The target was the HicB-like antitoxin of toxin-antitoxin system domain-containing protein.

Target sequence: MLFPIAILPGDDQHAWGVEVPDIPGCFSAGDDLDDAIAMAREAIEGHLELLAQDQQEIPKAGKVSEHAANPAFAGCTWALIDIDITRYLGKAEKLNITLPAYLLTRIDSYVQNHPEHKSRSGFLAEAALKVLQGK

Starting minibinder sequence: MSFAERQIRYMLVYLYLRYPPEERVEAIEAAFAPLSEESRRAYLARMKAVIRENYPELAQSPEAREFLEEVLEMD

Computed backbone of the complex, before any changes:
């Protein structure tokens, strides 16, 4: 999932600041841009882990264009951090399902060419999440 | 310092430097909104511990002290 991050440049007296608009209370900082991005990744993952421990819904990532219209973020630089959220969706459960053979063949072919999904199960989980979060 | 304690320290510094005084506690409450009451209490207790353990470094001005004391009074 691609999370927008608002990056506020540092200066001689201030570290680089990061706010994650779609995750309330998710802030970070760094000594430079690269550090701020790395620390933002850790901050996002830490917040998602906390939500998962509480069995809470993972926040839906909004669009940079939507957040950039907010005057509170005036003067920031925008970036996107890609987070694998599947590990924060709770404990995996085994189940038996029936799907049309055509779809199974297409899913298995797709997964072989897209290692980011790892498996048929990974494909289905990501697809379900996209639909449940509204595209 | 643990990851959770580092994150709390960054949040406190960010709120103090970037947020108006009247919005800082509201931003913290927004972070609590999706949490269970048990997780809220645990997070708040840890936040208060971070404040106490790092008080000299965080409380460098009367305004910073006022903010930190406000957080210490949260339920």
């Amino acid at each position: 999932m691609l999370f927008p991050i608002a990056i506020l440049p540092g200066d001689d007296q201030h570290a680089w600041g990061v706010e994650v608009p779609d995750i309330p209370g998710c802030f970070s900082a760094g000594d430079d841009l690269d550090d701020a991005i790395a620390m933002a990744r850790e901050a996002i993952e830490g917040h998602l882990e906390l939500l998962a421990q509480d069995q809470q819904e993972i926040p839906k990532a909004g669009k940079v264009s939507e957040h950039a219209a907010n005057p509170a973020f005036a003067g920031c630089t925008w970036a996107l951090i890609d987070i694998d959220i599947t590990r924060y969706l709770g404990k995996a459960e085994k189940l038996n399902i029936t799907l049309p053979a055509y779809l199974l063949t297409r899913i298995d072919s797709y997964v072989q060419n897209h290692p980011e999904h790892k498996s048929r199960s990974g494909f289905l989980a990501e697809a379900a999440l996209k639909v449940l979060q509204g595209k | 310092m643990s990851f959770a304690e580092r994150q709390i320290r960054y949040m406190l510094v960010y709120l103090y430097l970037r947020y108006p005084p009247e919005e800082r506690v509201e931003a913290i409450e927004a972070a609590f909104a999706p949490l269970s009451e048990e997780s809220r209490r645990a997070y708040l207790a840890r936040m208060k511990a971070v404040i106490r353990e790092n008080y000299p470094e965080l409380a460098q001005s009367p305004e910073a002290r006022e903010f930190l004391e406000e957080v210490l009074e949260m339920d």

All structures and shifts in binding described here were computed, not measured.

The first variant combined p.Tyr14Phe in the binder's first helix with p.Ser39His in its third, and its predicted engagement with the target faded. One change removed a ring hydroxyl, and the other replaced a small polar side chain with an imidazole. Neither the variant nor its parent, the starting design, could be placed reliably on the target, so contacts offered no explanation.

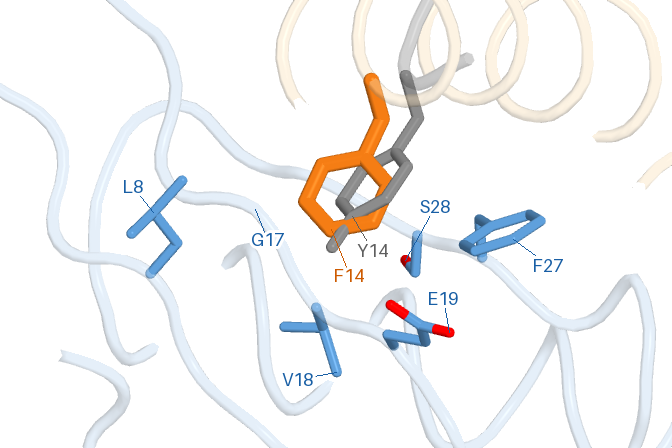
The change p.Tyr14Phe is shown with the old side chain in gray, the new in orange, and target residues including Glu19 and Phe27 in blue. Here and below, any dashes link polar atoms that lie close in one sampled model; the text counts only contacts that most of the models share.

Given p.Leu15Phe and p.Leu17Ile, both in the first helix, binding was expected to diminish. Both positions stayed hydrophobic, one gaining an aromatic ring and the other a branch near the backbone, which helices generally accommodate less well. With no dependable bound structure, the cause remained open. The parent was kept.

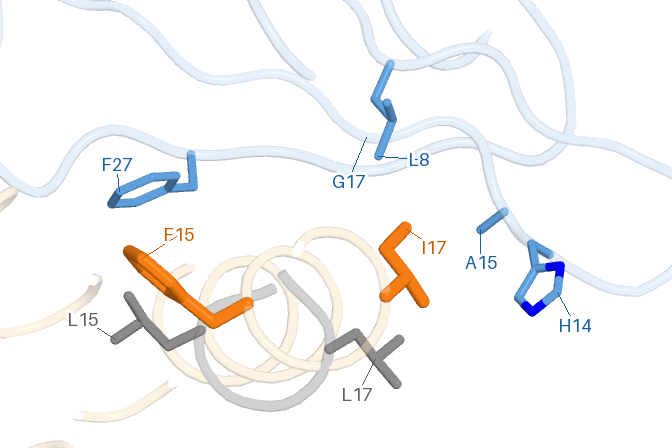
The changes p.Leu15Phe and p.Leu17Ile are shown with target His14, Ala15 and Phe27.

Relative to the parent, p.Gln7Ser made the modelled interaction neither appreciably stronger nor weaker. It shortened a polar side chain in the first helix, but the binding geometry stayed uncertain, and the change was not retained.

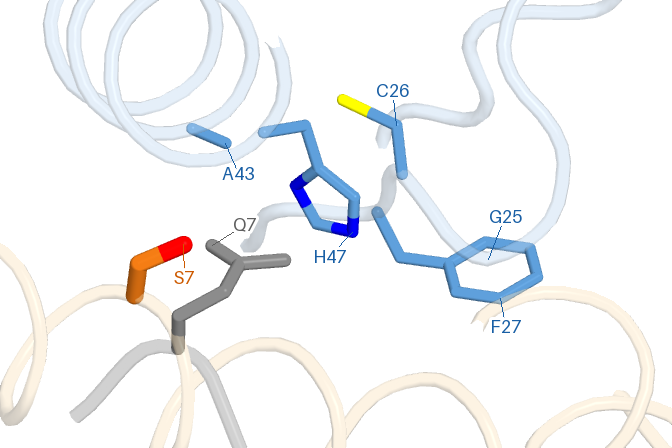
The change p.Gln7Ser is shown with target Phe27, Ala43 and His47.

With p.Phe3Val in the N-terminal loop and p.Arg18Gln in the first helix, predicted engagement remained roughly steady. Giving up an aromatic ring and a positive charge made little net difference to a binder that had no defined site. The starting design remained the parent.

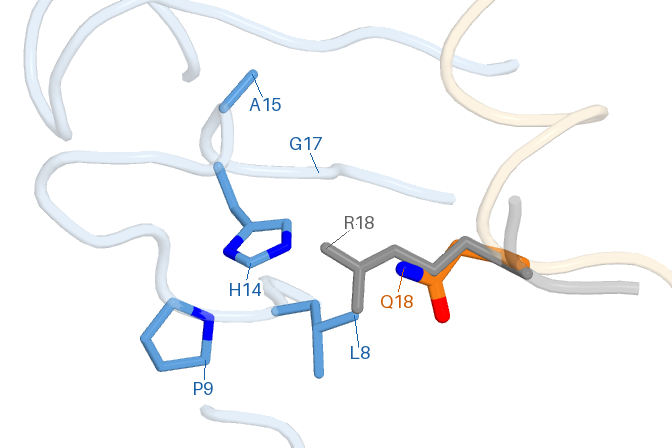
The change p.Arg18Gln is shown with target Leu8, Pro9 and Ala15.

Given p.Leu17Gln in the first helix and p.Ser39His in the third, binding was expected to improve greatly. A well-defined complex emerged. Binder Gln17 lay against target His14 and hydrogen-bonded to the backbone of Ala15 in the same loop, a bond that a leucine side chain cannot make. Binder His39 met Gln53 and Asp54 on a target helix, hydrogen-bonding to the aspartate. These separate polar anchors plausibly fixed the binder's orientation, although neither change was tested alone, and His39 had also been present in the unsuccessful pairing with p.Tyr14Phe. This variant became the parent.

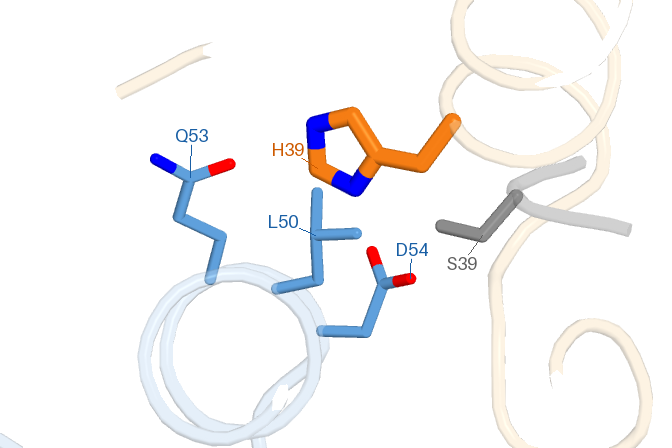
The change p.Ser39His is shown with target Leu50, Gln53 and Asp54.

For the variant carrying p.Met11Ala, p.Tyr14Phe and p.Tyr43Leu, predicted engagement faded sharply. In the parent, binder Met11 touched target Phe27, while binder Tyr14 covered the target strand residues Leu8, Gly17, Val18, Glu19 and Phe27 and hydrogen-bonded to Glu19. Tyr43, in the binder's third helix, rested on target Leu50. The variant had no reliable placement and was discarded. Reduced nonpolar surface and the missing Tyr14 hydroxyl could both have contributed.

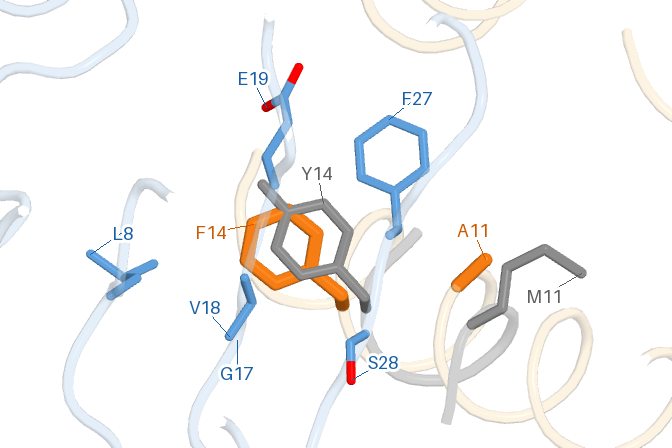
The changes p.Met11Ala and p.Tyr14Phe are shown with target Leu8, Glu19 and Phe27.

Relative to the parent, p.Arg18Leu, p.Leu35Phe and p.His39Ser made the computed interaction far weaker. Binder Arg18 had lain against target Leu8 and hydrogen-bonded to the backbone of Pro9 and Ala15. The binder's loop residue Leu35 had contacted target Leu50, and its His39 had bonded to target Asp54. Replacing polar anchors in separate regions while enlarging a packed side chain may explain why the complex became ill defined. None of the changes was kept.

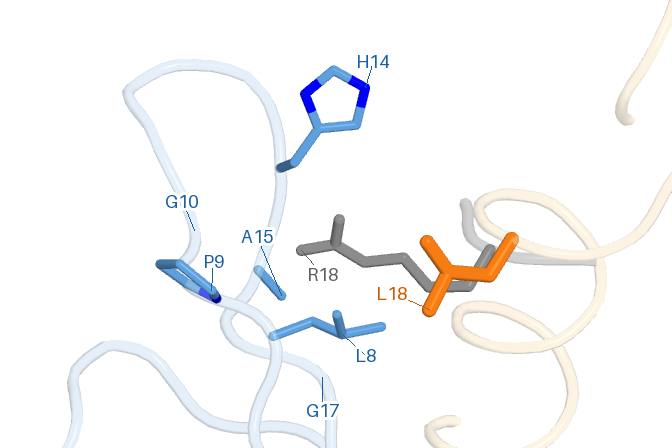
The change p.Arg18Leu is shown with target Leu8, Pro9 and Ala15.

Given p.Arg6Asp and p.Gln7Phe in the first helix, binding was expected to be greatly diminished. Binder Arg6 had formed a salt bridge with target Asp35 and leaned on Met39, while binder Gln7 had hydrogen-bonded to the backbone of target Phe27 and touched Ala43. In that arrangement, aspartate would have faced a like charge, and phenylalanine could not have supplied the hydrogen bond. Either might have unsettled the variant, which could not be placed with confidence and was dropped.

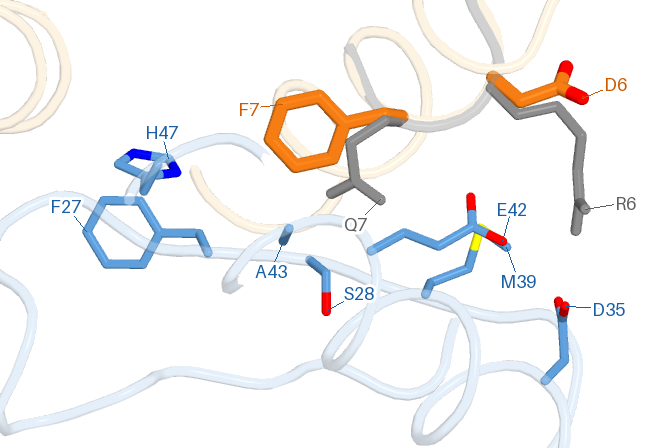
The changes p.Arg6Asp and p.Gln7Phe are shown with target Phe27, Asp35, Met39 and Ala43.

Relative to the current parent, p.Gln7Ser alone made the predicted interaction far weaker. The defined binding mode disappeared, probably because serine was too short to reach the target's Phe27 backbone and Ala43 as glutamine had. A change that had been neutral in the starting design was thus costly once there was an interface to lose, and the parent stood.

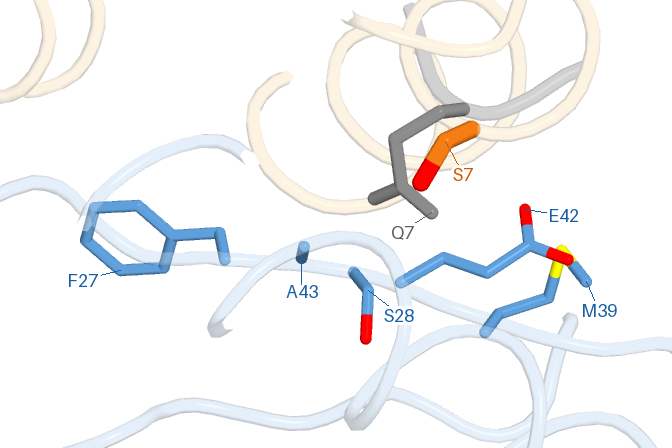
The change p.Gln7Ser is shown with target Phe27, Glu42 and Ala43.

With p.Phe3Leu and p.Ala30Asp, modelled engagement fell steeply. Binder Phe3 had lain across Gly46, His47 and Leu50 of a target helix, where the glycine presumably left room for a flat ring. Leucine contacted target Glu42 instead. Ala30, in the binder's second helix, had only grazed target Pro24 and Gly25, and aspartate made no persistent contact. Binder Arg18 also left target Leu8, Pro9 and Ala15 for the backbone of Ala72, suggesting that the whole binder had shifted. The variant was set aside.

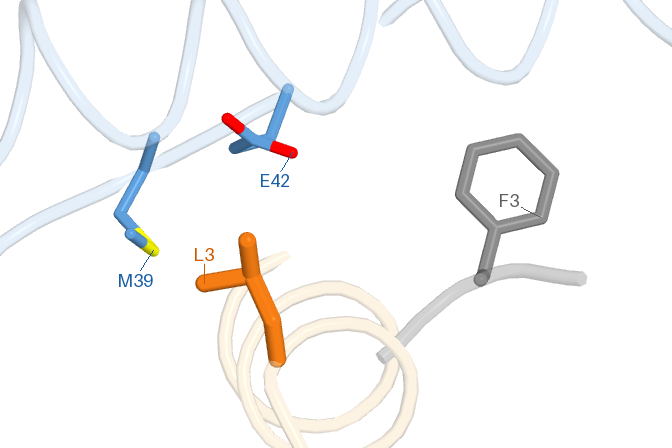
The change p.Phe3Leu is shown with target Met39 and Glu42, the parent being superimposed on the variant's pose.

Given p.Met1His, p.Met11Phe and p.Ala31Asn, much poorer binding was expected. Binder Met1 had held no lasting contact, but Met11 had met target Phe27, and Ala31 in the binder's second helix had sat against target Gly25. An alanine facing a glycine permits a close approach, so asparagine may have crowded that site, as a rigid ring may have done at position 11. The variant gave no trustworthy complex in which to check this and was not retained.

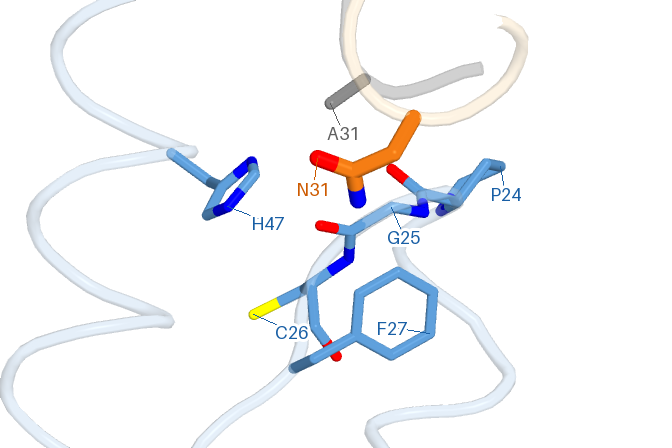
The change p.Ala31Asn is shown with target Pro24, Gly25 and His47, the variant being superimposed on the parent's pose.

Relative to the parent, p.Arg6Met, p.Tyr10Asn and p.Pro34Leu made the computed interaction much weaker. Tyr10, in the binder's first helix, had covered target Ala29, Gly30 and Met39 while hydrogen-bonding to Asp31 and Asp35, a span that asparagine was unlikely to match. The binder's loop residue Pro34 had contacted target Leu51 and Gln56, its backbone bonding to the latter. Methionine could not preserve the salt bridge from binder Arg6 to target Asp35. The variant lacked a settled orientation and was rejected, with no single change identifiable as the cause.

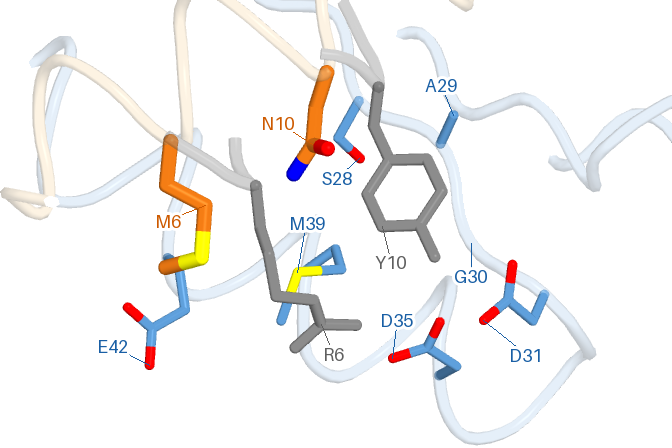
The changes p.Arg6Met and p.Tyr10Asn are shown with target Asp31, Asp35 and Met39.

For the variant carrying p.Arg6Met, p.Tyr19Arg and p.Ala30Ile, predicted engagement intensified. In the loop after the binder's first helix, Tyr19 had touched target Glu19 and Phe27 and hydrogen-bonded to the glutamate, with which arginine now formed a salt bridge. Binder Ile30 settled against target Pro24, which alanine had merely brushed. Binder Met6 made no stable contact, and Tyr14 lost its packing against target Leu8 and Glu19 while keeping its hydrogen bond. The new charge pair and fuller nonpolar contact may have outweighed these losses, and the salt bridge to target Asp35 appeared dispensable in this combination. All three changes passed into the new parent.

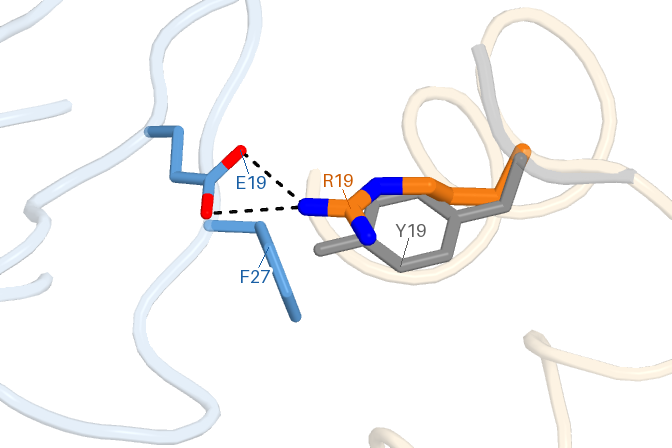
The change p.Tyr19Arg is shown with target Glu19 and Phe27.

Given p.Tyr14Phe alone, binding was expected to diminish severely. The binder's tyrosine had rested on target Gly17, Val18 and Phe27 and hydrogen-bonded to Glu19. Removing only its hydroxyl left no dependable complex, which implied that the hydrogen bond helped hold the binder in register. This agreed with the poorer predictions for both earlier variants containing the change. Tyrosine was kept.

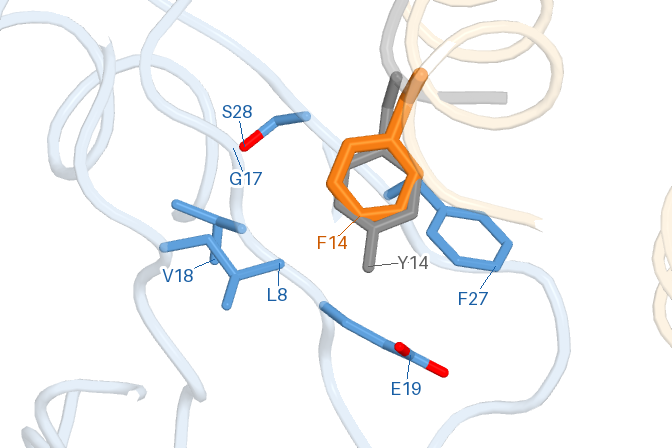
The change p.Tyr14Phe is shown with target Gly17, Val18, Glu19 and Phe27.

Relative to the parent, p.Gln7Tyr and p.Tyr14Asn made the modelled interaction far weaker. In this parent, binder Gln7 lay against target Glu42 and Ala43 and bonded to the Glu42 backbone, a space for which tyrosine may have been too bulky. Asparagine at binder position 14 was polar but lacked the ring that had covered the target strands, and probably the reach to Glu19. No clear binding mode survived, and the parent was unchanged.

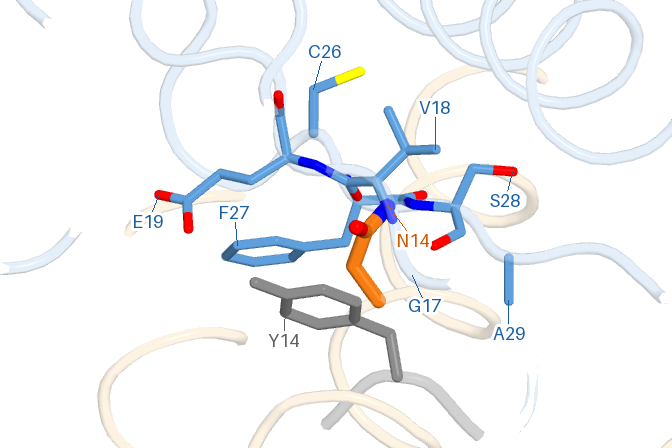
The change p.Tyr14Asn is shown with target Gly17, Glu19 and Phe27, the variant being superimposed on the parent's pose.

The p.Ser2Pro variant's predicted engagement with the target intensified. Serine in the binder's N-terminal loop had made no consistent contact, whereas proline nestled against Gly46, Glu49 and Leu50 of the target helix. Its ring probably supplied nonpolar surface while stiffening the loop. Elsewhere, binder Met1 gained contact with target Leu50, and binder Tyr10 and His39 picked up hydrogen bonds to target Asp31 and Gln53, respectively, although binder Pro34 no longer rested on target Gln56. The change was retained.

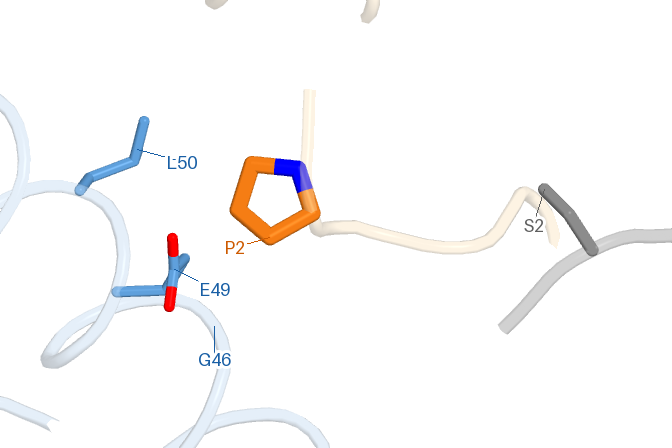
The change p.Ser2Pro is shown with target Gly46, Glu49 and Leu50, the parent being superimposed on the variant's pose.

The best design overall carried p.Ser2Pro, p.Arg6Met, p.Leu17Gln, p.Tyr19Arg, p.Ala30Ile and p.Ser39His. It had a confidently modelled interface and was predicted to bind far better than the starting design.

Final sequence: MPFAEMQIRYMLVYLYQRRPPEERVEAIEIAFAPLSEEHRRAYLARMKAVIRENYPELAQSPEAREFLEEVLEMD

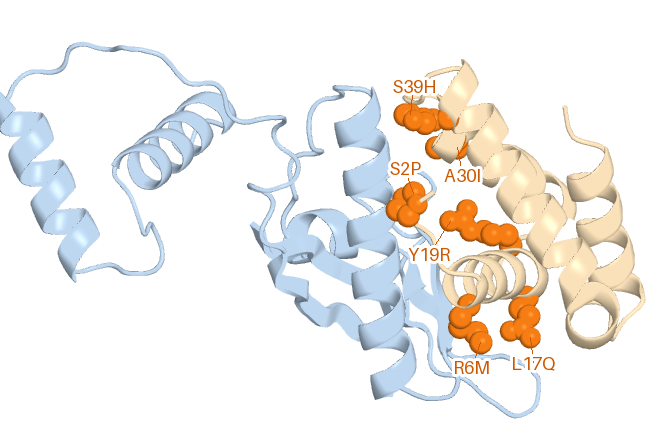
The whole final complex is shown with the target in pale blue, the binder in pale orange, and side chains that differ from the start as orange spheres.

The predictions favored a binder whose first helix presented side chains able both to pack and to hydrogen-bond. The clearest requirements, each supported by a single change, were binder Tyr14, with its hydroxyl at target Glu19, and binder Gln7, beside target Glu42. Contacts and combined changes also supported binder Tyr10 near target Asp31 and Asp35, and binder Met11 against target Phe27.

Around this core, the favored polar groups were binder Gln17 and Arg18 for the target backbone at Pro9 and Ala15, binder Arg19 for target Glu19, and binder His39 for target Gln53 and Asp54, although none was tested in isolation. The target helix around Gly46, Leu50 and Leu51 was covered by rings and nonpolar side chains, chiefly binder Pro2, Phe3, Pro34, Leu35 and Tyr43, of which Pro2 showed a predicted benefit on its own. Target Pro24 and Gly25 were matched by the binder's hydrophobic Ile30 and small Ala31.

The predictions argued most directly against removing the binder's Tyr14 hydroxyl or shortening its Gln7 once an interface had formed. Less certainly, they discouraged shrinking the contacting aromatic residues, stripping away the polar anchors at binder positions 18 and 39, adding bulk opposite target Gly25, or setting a negative charge against target Asp35.